The target is a two-component response regulator from Methanoregulaceae, or one domain of it: MTKSILIVEDDPVISQLIAWRLKKLGYGVVGTAQTAEEAISRIRSGAPDLVLLDIVLEEGVDGTALGSQIRKEYHIPFIYLTAHSDDETLSRAIETGPSGFLLKPFKDEELKVAIEVALKQVPGV

The starting binder is a nanobody (VHH): QVQLVESGGGLVQAGGSLRLSCAASGSNGIIYYMGWYRQAPGKQRELVAAILYDGDQFYGDFVKGRFTISRGNAKNTVYLQMNSLSVEDTAVYYCAAIIFTRRLGYRTYWGQGTQVTVSS

This is the structural model for those sequences.
């Protein structure tokens, strides 16, 4: 019933804020992760229903590599959190097959709609 | 160069009130979030209150309706009205802001902090 969400965001102020907004909207939060390695650990242990994933992580780590891994190995829908950065990063992100994008800053209604759309997708054959 | 300047801290007796203010300057960026954090000696920094660009407000559980965050006429200034203070509220209070600029993207900025001391 309650869908659980993992937040992958390297700024702890931003991740805490997103967690609060998700809880206010009626979602569970598996946790937060600041690195790709931590995110994979939480996916394995918490089995989230959806991942919110910042495209750019700490130390310049490309979040699209994590997106690709989530698609290929875990088959969990994920939504990129993005800013107007650069076209090359956006192109790589699109190719990883995300279930959506959210442009920061985003409103609670935009967050809810993006999540509900992502969660309603029917698994392929 | 972004600067956050806090003011309004000081010594107050238990049951009393203080009003903190924070002004952000030195940026042409868009302020997404402004908020207050506090840190007592030996404790981790914790959120007190925050206000988003759309006016949504969030409070730490320990606040229990005693504190109110508000925005000034200029969107670069926030206030924290603290009522019914107790000795457990003694801490350094920090202003924080998330500001978006085209050059740097989203960045969290911190003030230097203002001491609040509540005496019994």
């Amino acid at each position: 019933m309650t869908k659980s969400i993992l937040i992958v965001e390297d700024d702890p102020v931003i991740s805490q804020l997103i967690a609060w907004r998700l809880k206010k909207l009626g979602y569970g939060v598996v946790g937060t992760a600041q690195t790709a390695e931590e995110a994979i650990s939480r996916i394995r242990s918490g089995a989230p229903d959806l991942v919110l994933l910042d495209i750019v992580l700490e130390e310049g780590v490309d979040g699209t590599a994590l997106g690709s891994q989530i698609r290929k190995e875990y088959h969990i829908p994920f939504i990129y959190l993005t800013a107007h950065s650069d076209d090359e990063t956006l192109s790589r992100a699109i190719e990883t097959g995300p279930s959506g994008f959210l442009l920061k800053p985003f409103k609670d209604e935009e967050l809810k709609v993006a999540i509900e759309v992502a969660l309603k997708q029917v698994p392929g054959v | 160069q972004v600067q956050l300047v806090e003011s309004g801290g000081g010594l107050v007796q238990a049951g009393g009130s203080l009003r903190l203010s924070c002004a952000a300057s030195g940026s042409n960026g868009i302020i997404y979030y402004m908020g207050w954090y506090r840190q007592a000696p030996g404790k981790q920094r914790e959120l007190v209150a925050a206000i988003l660009y759309d006016g949504d407000q969030f409070y730490g559980d320990f606040v229990k309706g005693r504190f109110t965050i508000s925005r000034g006429n200029a969107k670069n200034t926030v206030y924290l009205q603290m009522n019914s203070l107790s000795v457990e509220d003694t801490a350094v209070y920090y202003c924080a802001a998330i500001i978006f600029t085209r050059r740097l993207g989203y960045r969290t900025y911190w003030g230097q902090g203002t001491q609040v001391t509540v005496s019994s």

Numbering is sequential along each chain and follows no antibody scheme. All structures and binding outcomes here are computed, and none has been tested by experiment.

The target site combines helix residues V13, I14, L17, W20, R21, K24 and D108 with loop residues D11, A83, K104 and P105, placing hydrophobic surface beside several charges. Each variant is built on and compared with the best design so far, called the reference.

## Variant 1: F58Y

Binder F58, in CDR2, rests against target W20. According to the prediction, F58Y makes the binder no better or worse at holding the target. The tyrosine hydrogen-bonds to target R21 and D108 but leaves W20, and binder Y32 loses its bond to R21, so the changes may cancel.

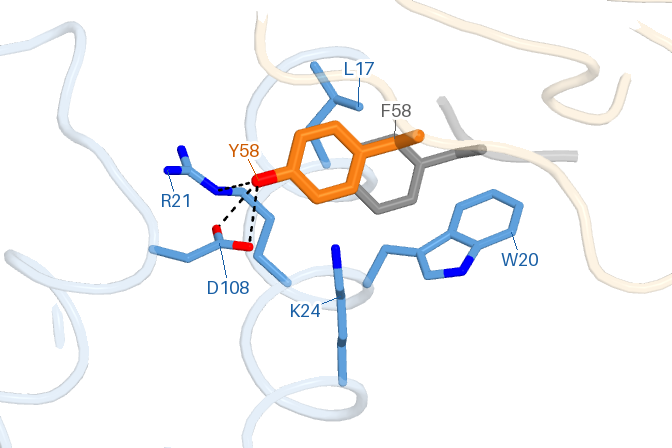
F58Y, with the old side chain gray, the new one orange, and target L17, W20, R21, K24 and D108 blue. The close-ups each come from a single predicted structure, whose polar contacts are dashed; some don't hold up in repeat predictions, and the text doesn't count them.

## Variant 2: Y33R

Binder Y33, in CDR1, touches target V13 and L17. The predicted outcome for Y33R is a large loss. No reliable bound arrangement emerges, plausibly because burying a charge against these hydrophobic residues is costly.

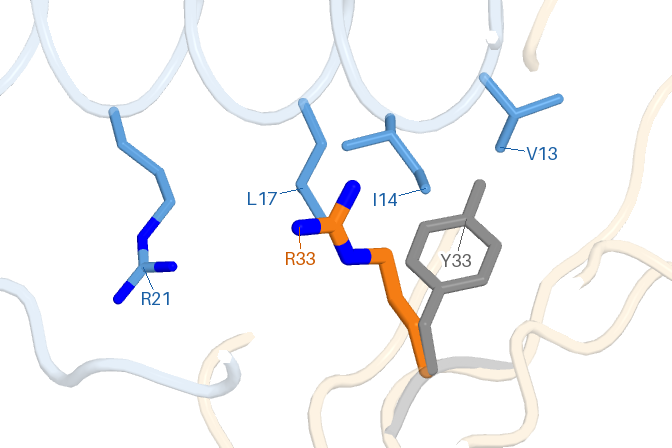
Y33R laid onto the reference pose, with target V13, I14, L17 and R21.

## Variant 3: I98W

Binder I98, in CDR3, lies against target V13 and I14. The computed effect of I98W is a sharp reduction in binding. The model cannot place this variant with confidence, and the indole may simply be too bulky.

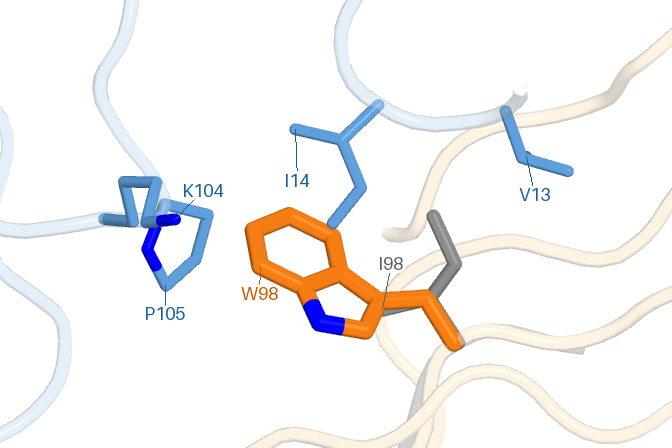
I98W with target V13, I14, K104 and P105.

## Variant 4: Y33L/T108H

Binder Y33 touches target V13 and L17, while T108, in CDR3, contacts target V13 and hydrogen-bonds to D11. The Y33L/T108H variant is predicted to be a worse binder than the reference. Its pose is uncertain, and this comparison alone cannot separate the two mutations.

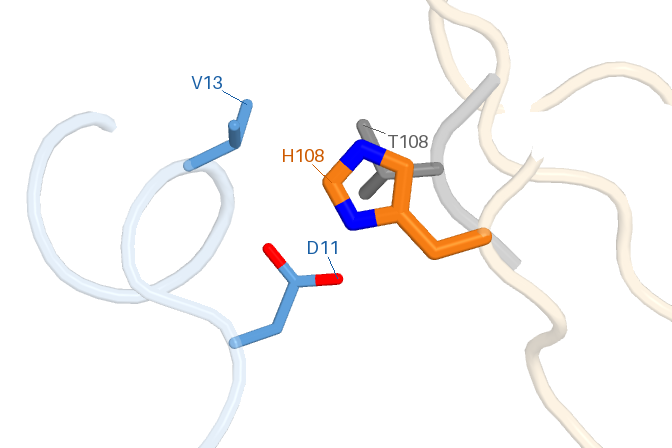
T108H with target D11 and V13.

## Variant 5: F58L

The reference is still the starting binder, with F58 against target W20. Grafting F58L onto it leaves the predicted grip unchanged. Leucine keeps that contact, suggesting that a ring is not essential, although binder L47 and L52 lose touch with target W20 and R21, respectively.

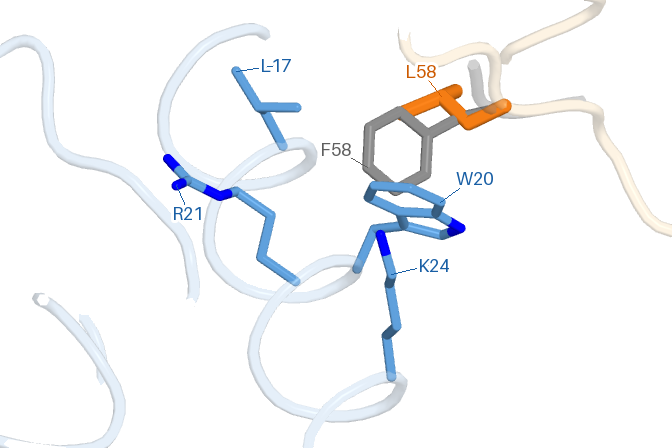
F58L with target L17, W20, R21 and K24.

## Variant 6: Y33L

Y33L, now alone, replaces the tyrosine that meets target V13 and L17. According to the prediction, it makes the binder better at holding the target, and this variant becomes the reference.

Binder L33 touches target L17 and W20, and binder L52 moves from target R21 to W20. Binder Y32 loses its hydrogen bond to R21, but binder D56 escapes the like charge of target D108. The smaller side chain probably lets the interface settle differently. This result also points to T108H as the likely liability in variant 4.

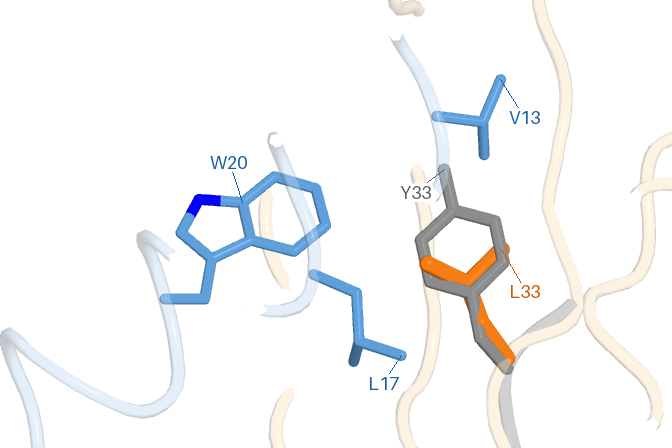
Y33L with target V13, L17 and W20, the old binder laid onto the new pose.

## Variant 7: I98L/F100M

In CDR3, I98 now touches target V13, I14 and L17, and F100 meets target K104 and P105. The modeled outcome for I98L/F100M is a loss. Methionine keeps both partners, but leucine reaches only I14. Binder L33 also leaves target W20, and binder D54 loses a salt bridge to target K24. Poorer packing may be responsible, though neither mutation is isolated.

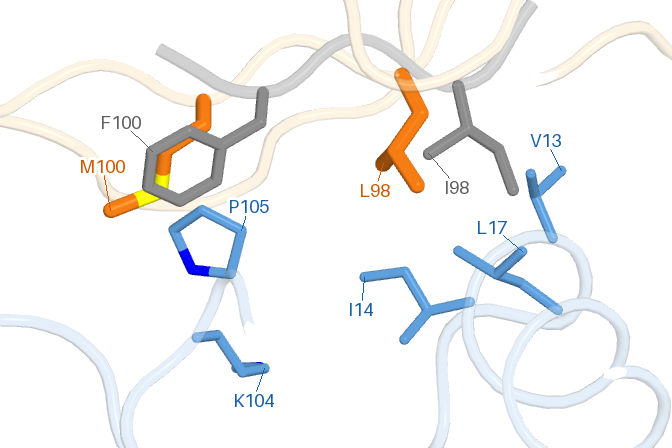
I98L/F100M with target V13, I14, L17, K104 and P105.

## Variant 8: D54P

Binder D54, in CDR2, forms the salt bridge to target K24. The predicted effect of D54P is a large reduction in binding, with no dependable pose. Proline removes the charge and restricts the backbone, and either could matter.

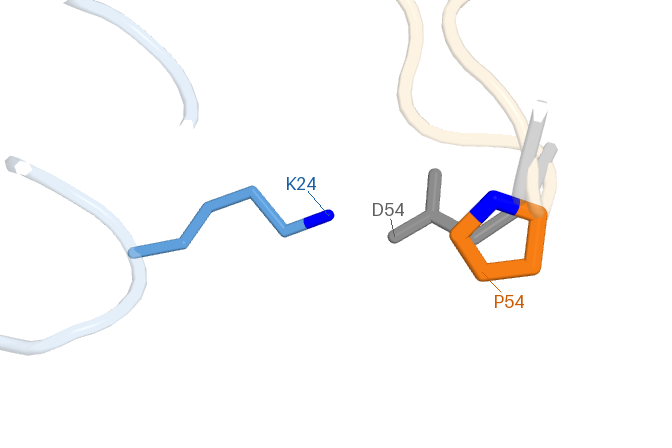
D54P laid onto the reference pose, with target K24.

## Variant 9: F58H

Binder F58 still lies against target W20. The F58H variant is predicted to be a far better binder and becomes the reference, carrying Y33L with it. Histidine touches the same tryptophan, so the contacts do not explain the gain. A smaller, more polar ring may suit this spot.

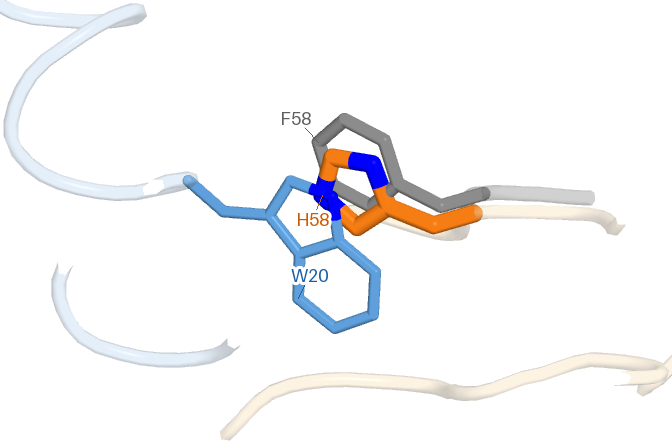
F58H with target W20.

## Variant 10: Q57L

Binder Q57, in CDR2, has no lasting contact with the target. Grafting Q57L onto the reference leaves its modeled grip unchanged. Leucine finds no partner either, and a new hydrogen bond between binder H58 and target W20 brings no evident benefit. Q57 stays.

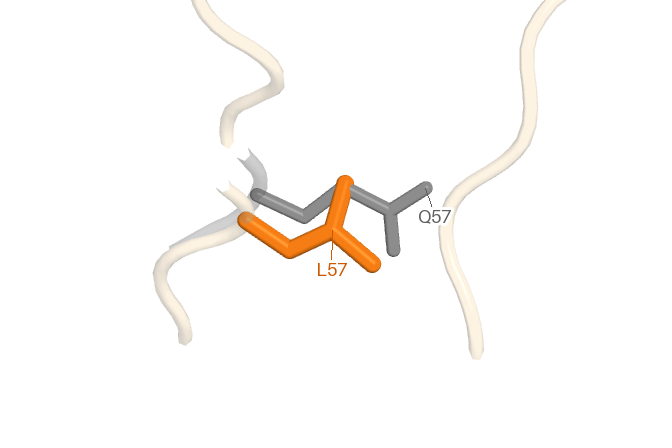
Q57L, with no target residue near enough to draw.

## Variant 11: G105V

Binder G105, in CDR3, also lacks a consistent target contact. According to the prediction, G105V makes the binder worse at holding the target. Valine gains no partner, while binder L33 picks up target V13 and binder D56 loses its packing against target K24. Glycine may allow a loop shape that branched valine resists.

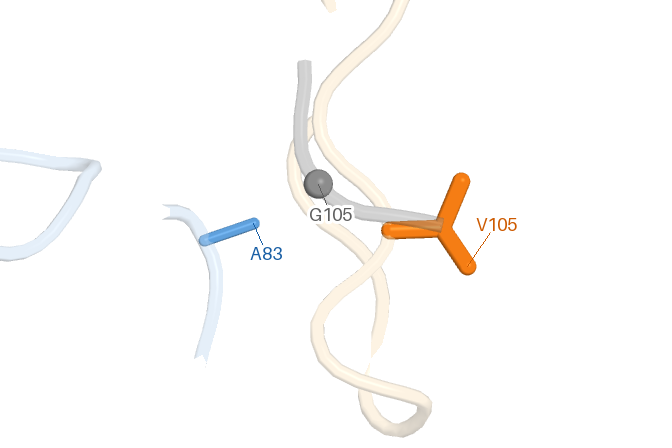
G105V with target A83.

## Variant 12: Y32L

Binder Y32, in CDR1, now rests on target P105. The computed outcome for Y32L is a wash, and the reference stands. Leucine contacts target L17 instead, as does neighboring binder L33, in what looks like an even exchange of hydrophobic packing.

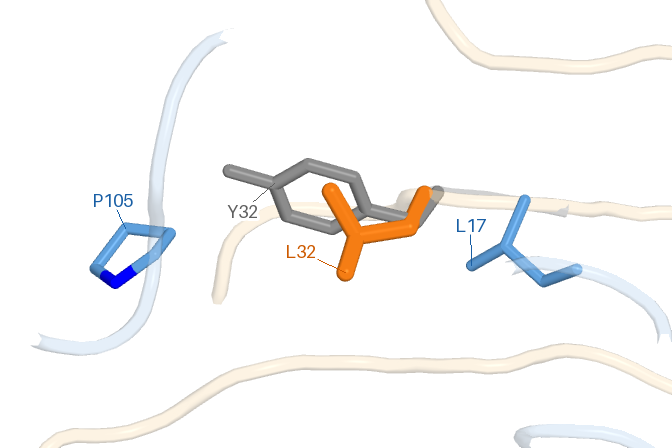
Y32L with target L17 and P105.

## Variant 13: Y32V/A50I

Binder Y32 meets target P105, and A50, in CDR2, meets target W20. The predicted effect of Y32V/A50I is a steep reduction in binding. No trustworthy pose results. Isoleucine might crowd W20, or valine might fit CDR1 poorly, but their effects cannot be separated.

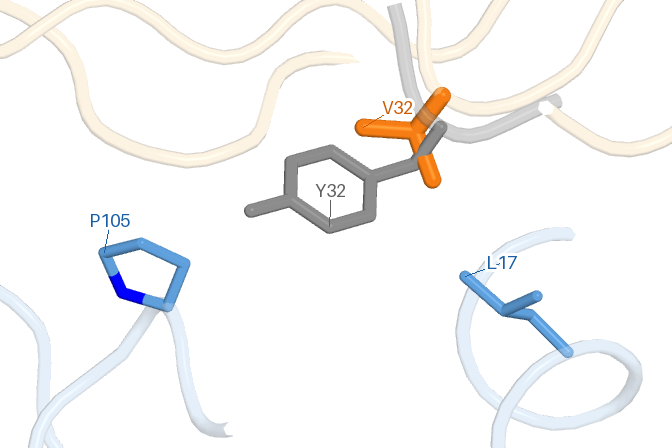
Y32V with target L17 and P105.

## Variant 14: Y53K

Binder Y53, in CDR2, lies along target R21 and hydrogen-bonds to both R21 and D108. The Y53K variant is predicted to bind about as well as the reference and is not carried forward. Lysine makes no stable contact, but binder L33 gains target L17, which may compensate.

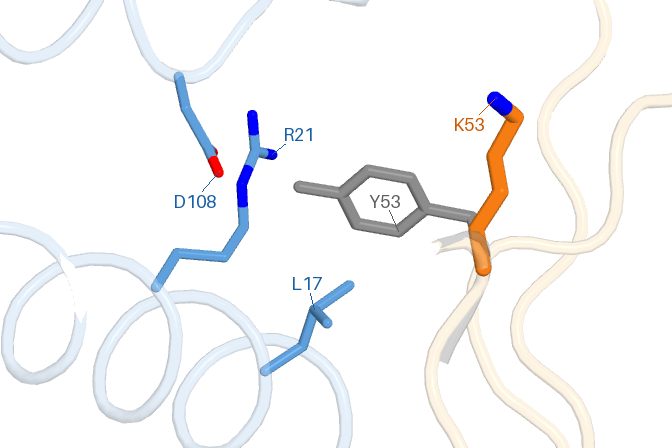
Y53K with target L17, R21 and D108.

## Variant 15: L52F

Binder L52, in CDR2, sits against target L17 and W20. Grafting L52F onto the reference greatly loosens its predicted grip. The bound arrangement becomes uncertain, perhaps because a rigid ring cannot fit the space that leucine fills.

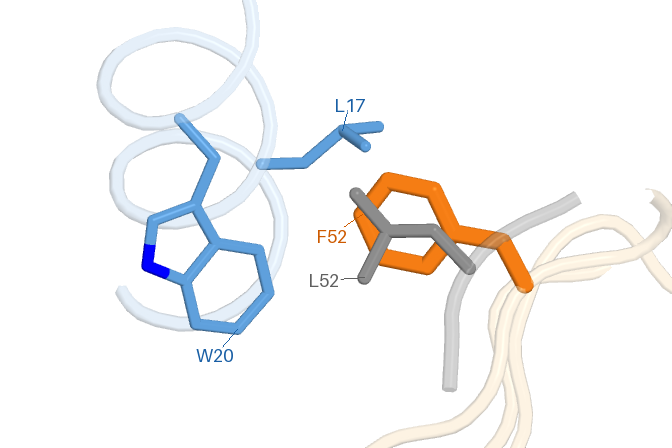
L52F with target L17 and W20.

## Variant 16: Y53K/H58E

Binder Y53 bonds to target R21 and D108, and binder H58 touches target W20. According to the prediction, Y53K/H58E makes the binder far worse at holding the target. Lysine again lacks a partner, glutamate lies against W20, and binder D56 loses its packing against target K24. Since Y53K alone is neutral, suspicion falls on H58E or the combination. A carboxylate is probably a poor neighbor for this indole.

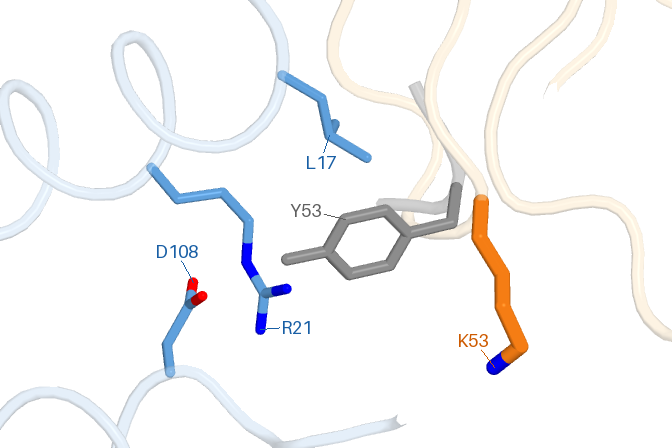
Y53K with target L17, R21 and D108.

## Variant 17: Y32L/Y106D

Binder Y32 touches target P105, while Y106, in CDR3, contacts target I14, K104 and P105. The predicted outcome for Y32L/Y106D is a gain, and both mutations enter the reference.

Aspartate keeps the I14 and K104 contacts and adds a salt bridge to K104, while binder L32 and L33 both reach target L17. Because Y32L alone is neutral, the new charge pair is the likeliest explanation, although the two mutations could cooperate.

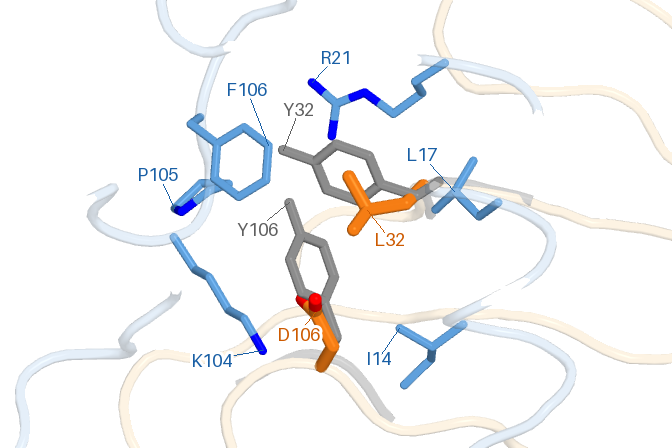
Y32L/Y106D with target I14, L17, R21, K104, P105 and F106.

## Variant 18: L33R

Binder L33 lies against target L17 and W20. The computed effect of L33R is a reduction in binding. Arginine touches target V13 and W20 and hydrogen-bonds to the V13 backbone, but gives up L17. That bond probably cannot repay the cost of placing a charge on hydrophobic surface, consistent with Y33R.

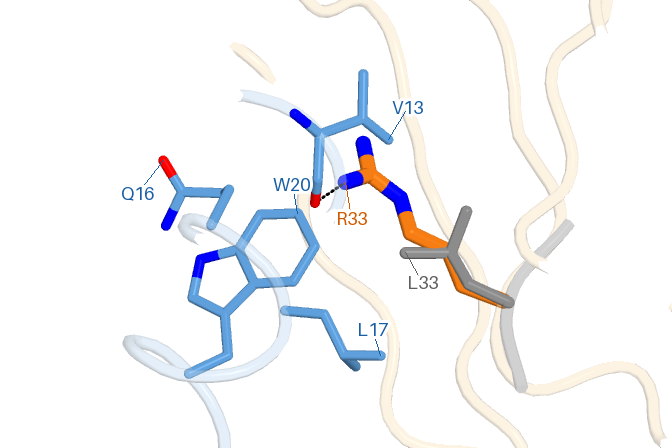
L33R with target V13, Q16, L17 and W20.

## The final design

The best design overall is variant 17, which carries Y32L/Y33L/F58H/Y106D and is predicted to bind far better than the start.

Its sequence is: QVQLVESGGGLVQAGGSLRLSCAASGSNGIILLMGWYRQAPGKQRELVAAILYDGDQHYGDFVKGRFTISRGNAKNTVYLQMNSLSVEDTAVYYCAAIIFTRRLGDRTYWGQGTQVTVSS

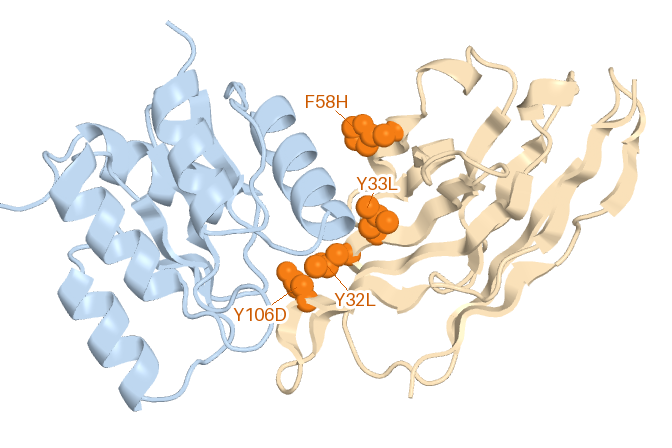
The final complex, with the target pale blue, the binder pale orange, and side chains that differ from the start as orange spheres.

## What this target wants

The predictions favor closely fitted side chains over target V13, I14, L17 and W20: leucine at binder positions 33 and 52, isoleucine at 98, and histidine at 58. Binder A50, F100 and framework residues Y37, L47 and W110 extend the packing.

Around this core, they favor acidic residues at binder positions 54, 56 and 106, facing target K24 and K104, and keeping binder T108 bonded to target D11. Binder position 32 accepts tyrosine or leucine, and positions 53 and 57 each tolerate the single replacement tried.

They disfavor arginine at binder position 33, large aromatic rings at 52 and 98, proline at 54, valine in place of G105, and probably glutamate at 58 and histidine at 108. In these models, fit on the hydrophobic core and complementary charge beside it matter more than added bulk or extra hydrogen bonds.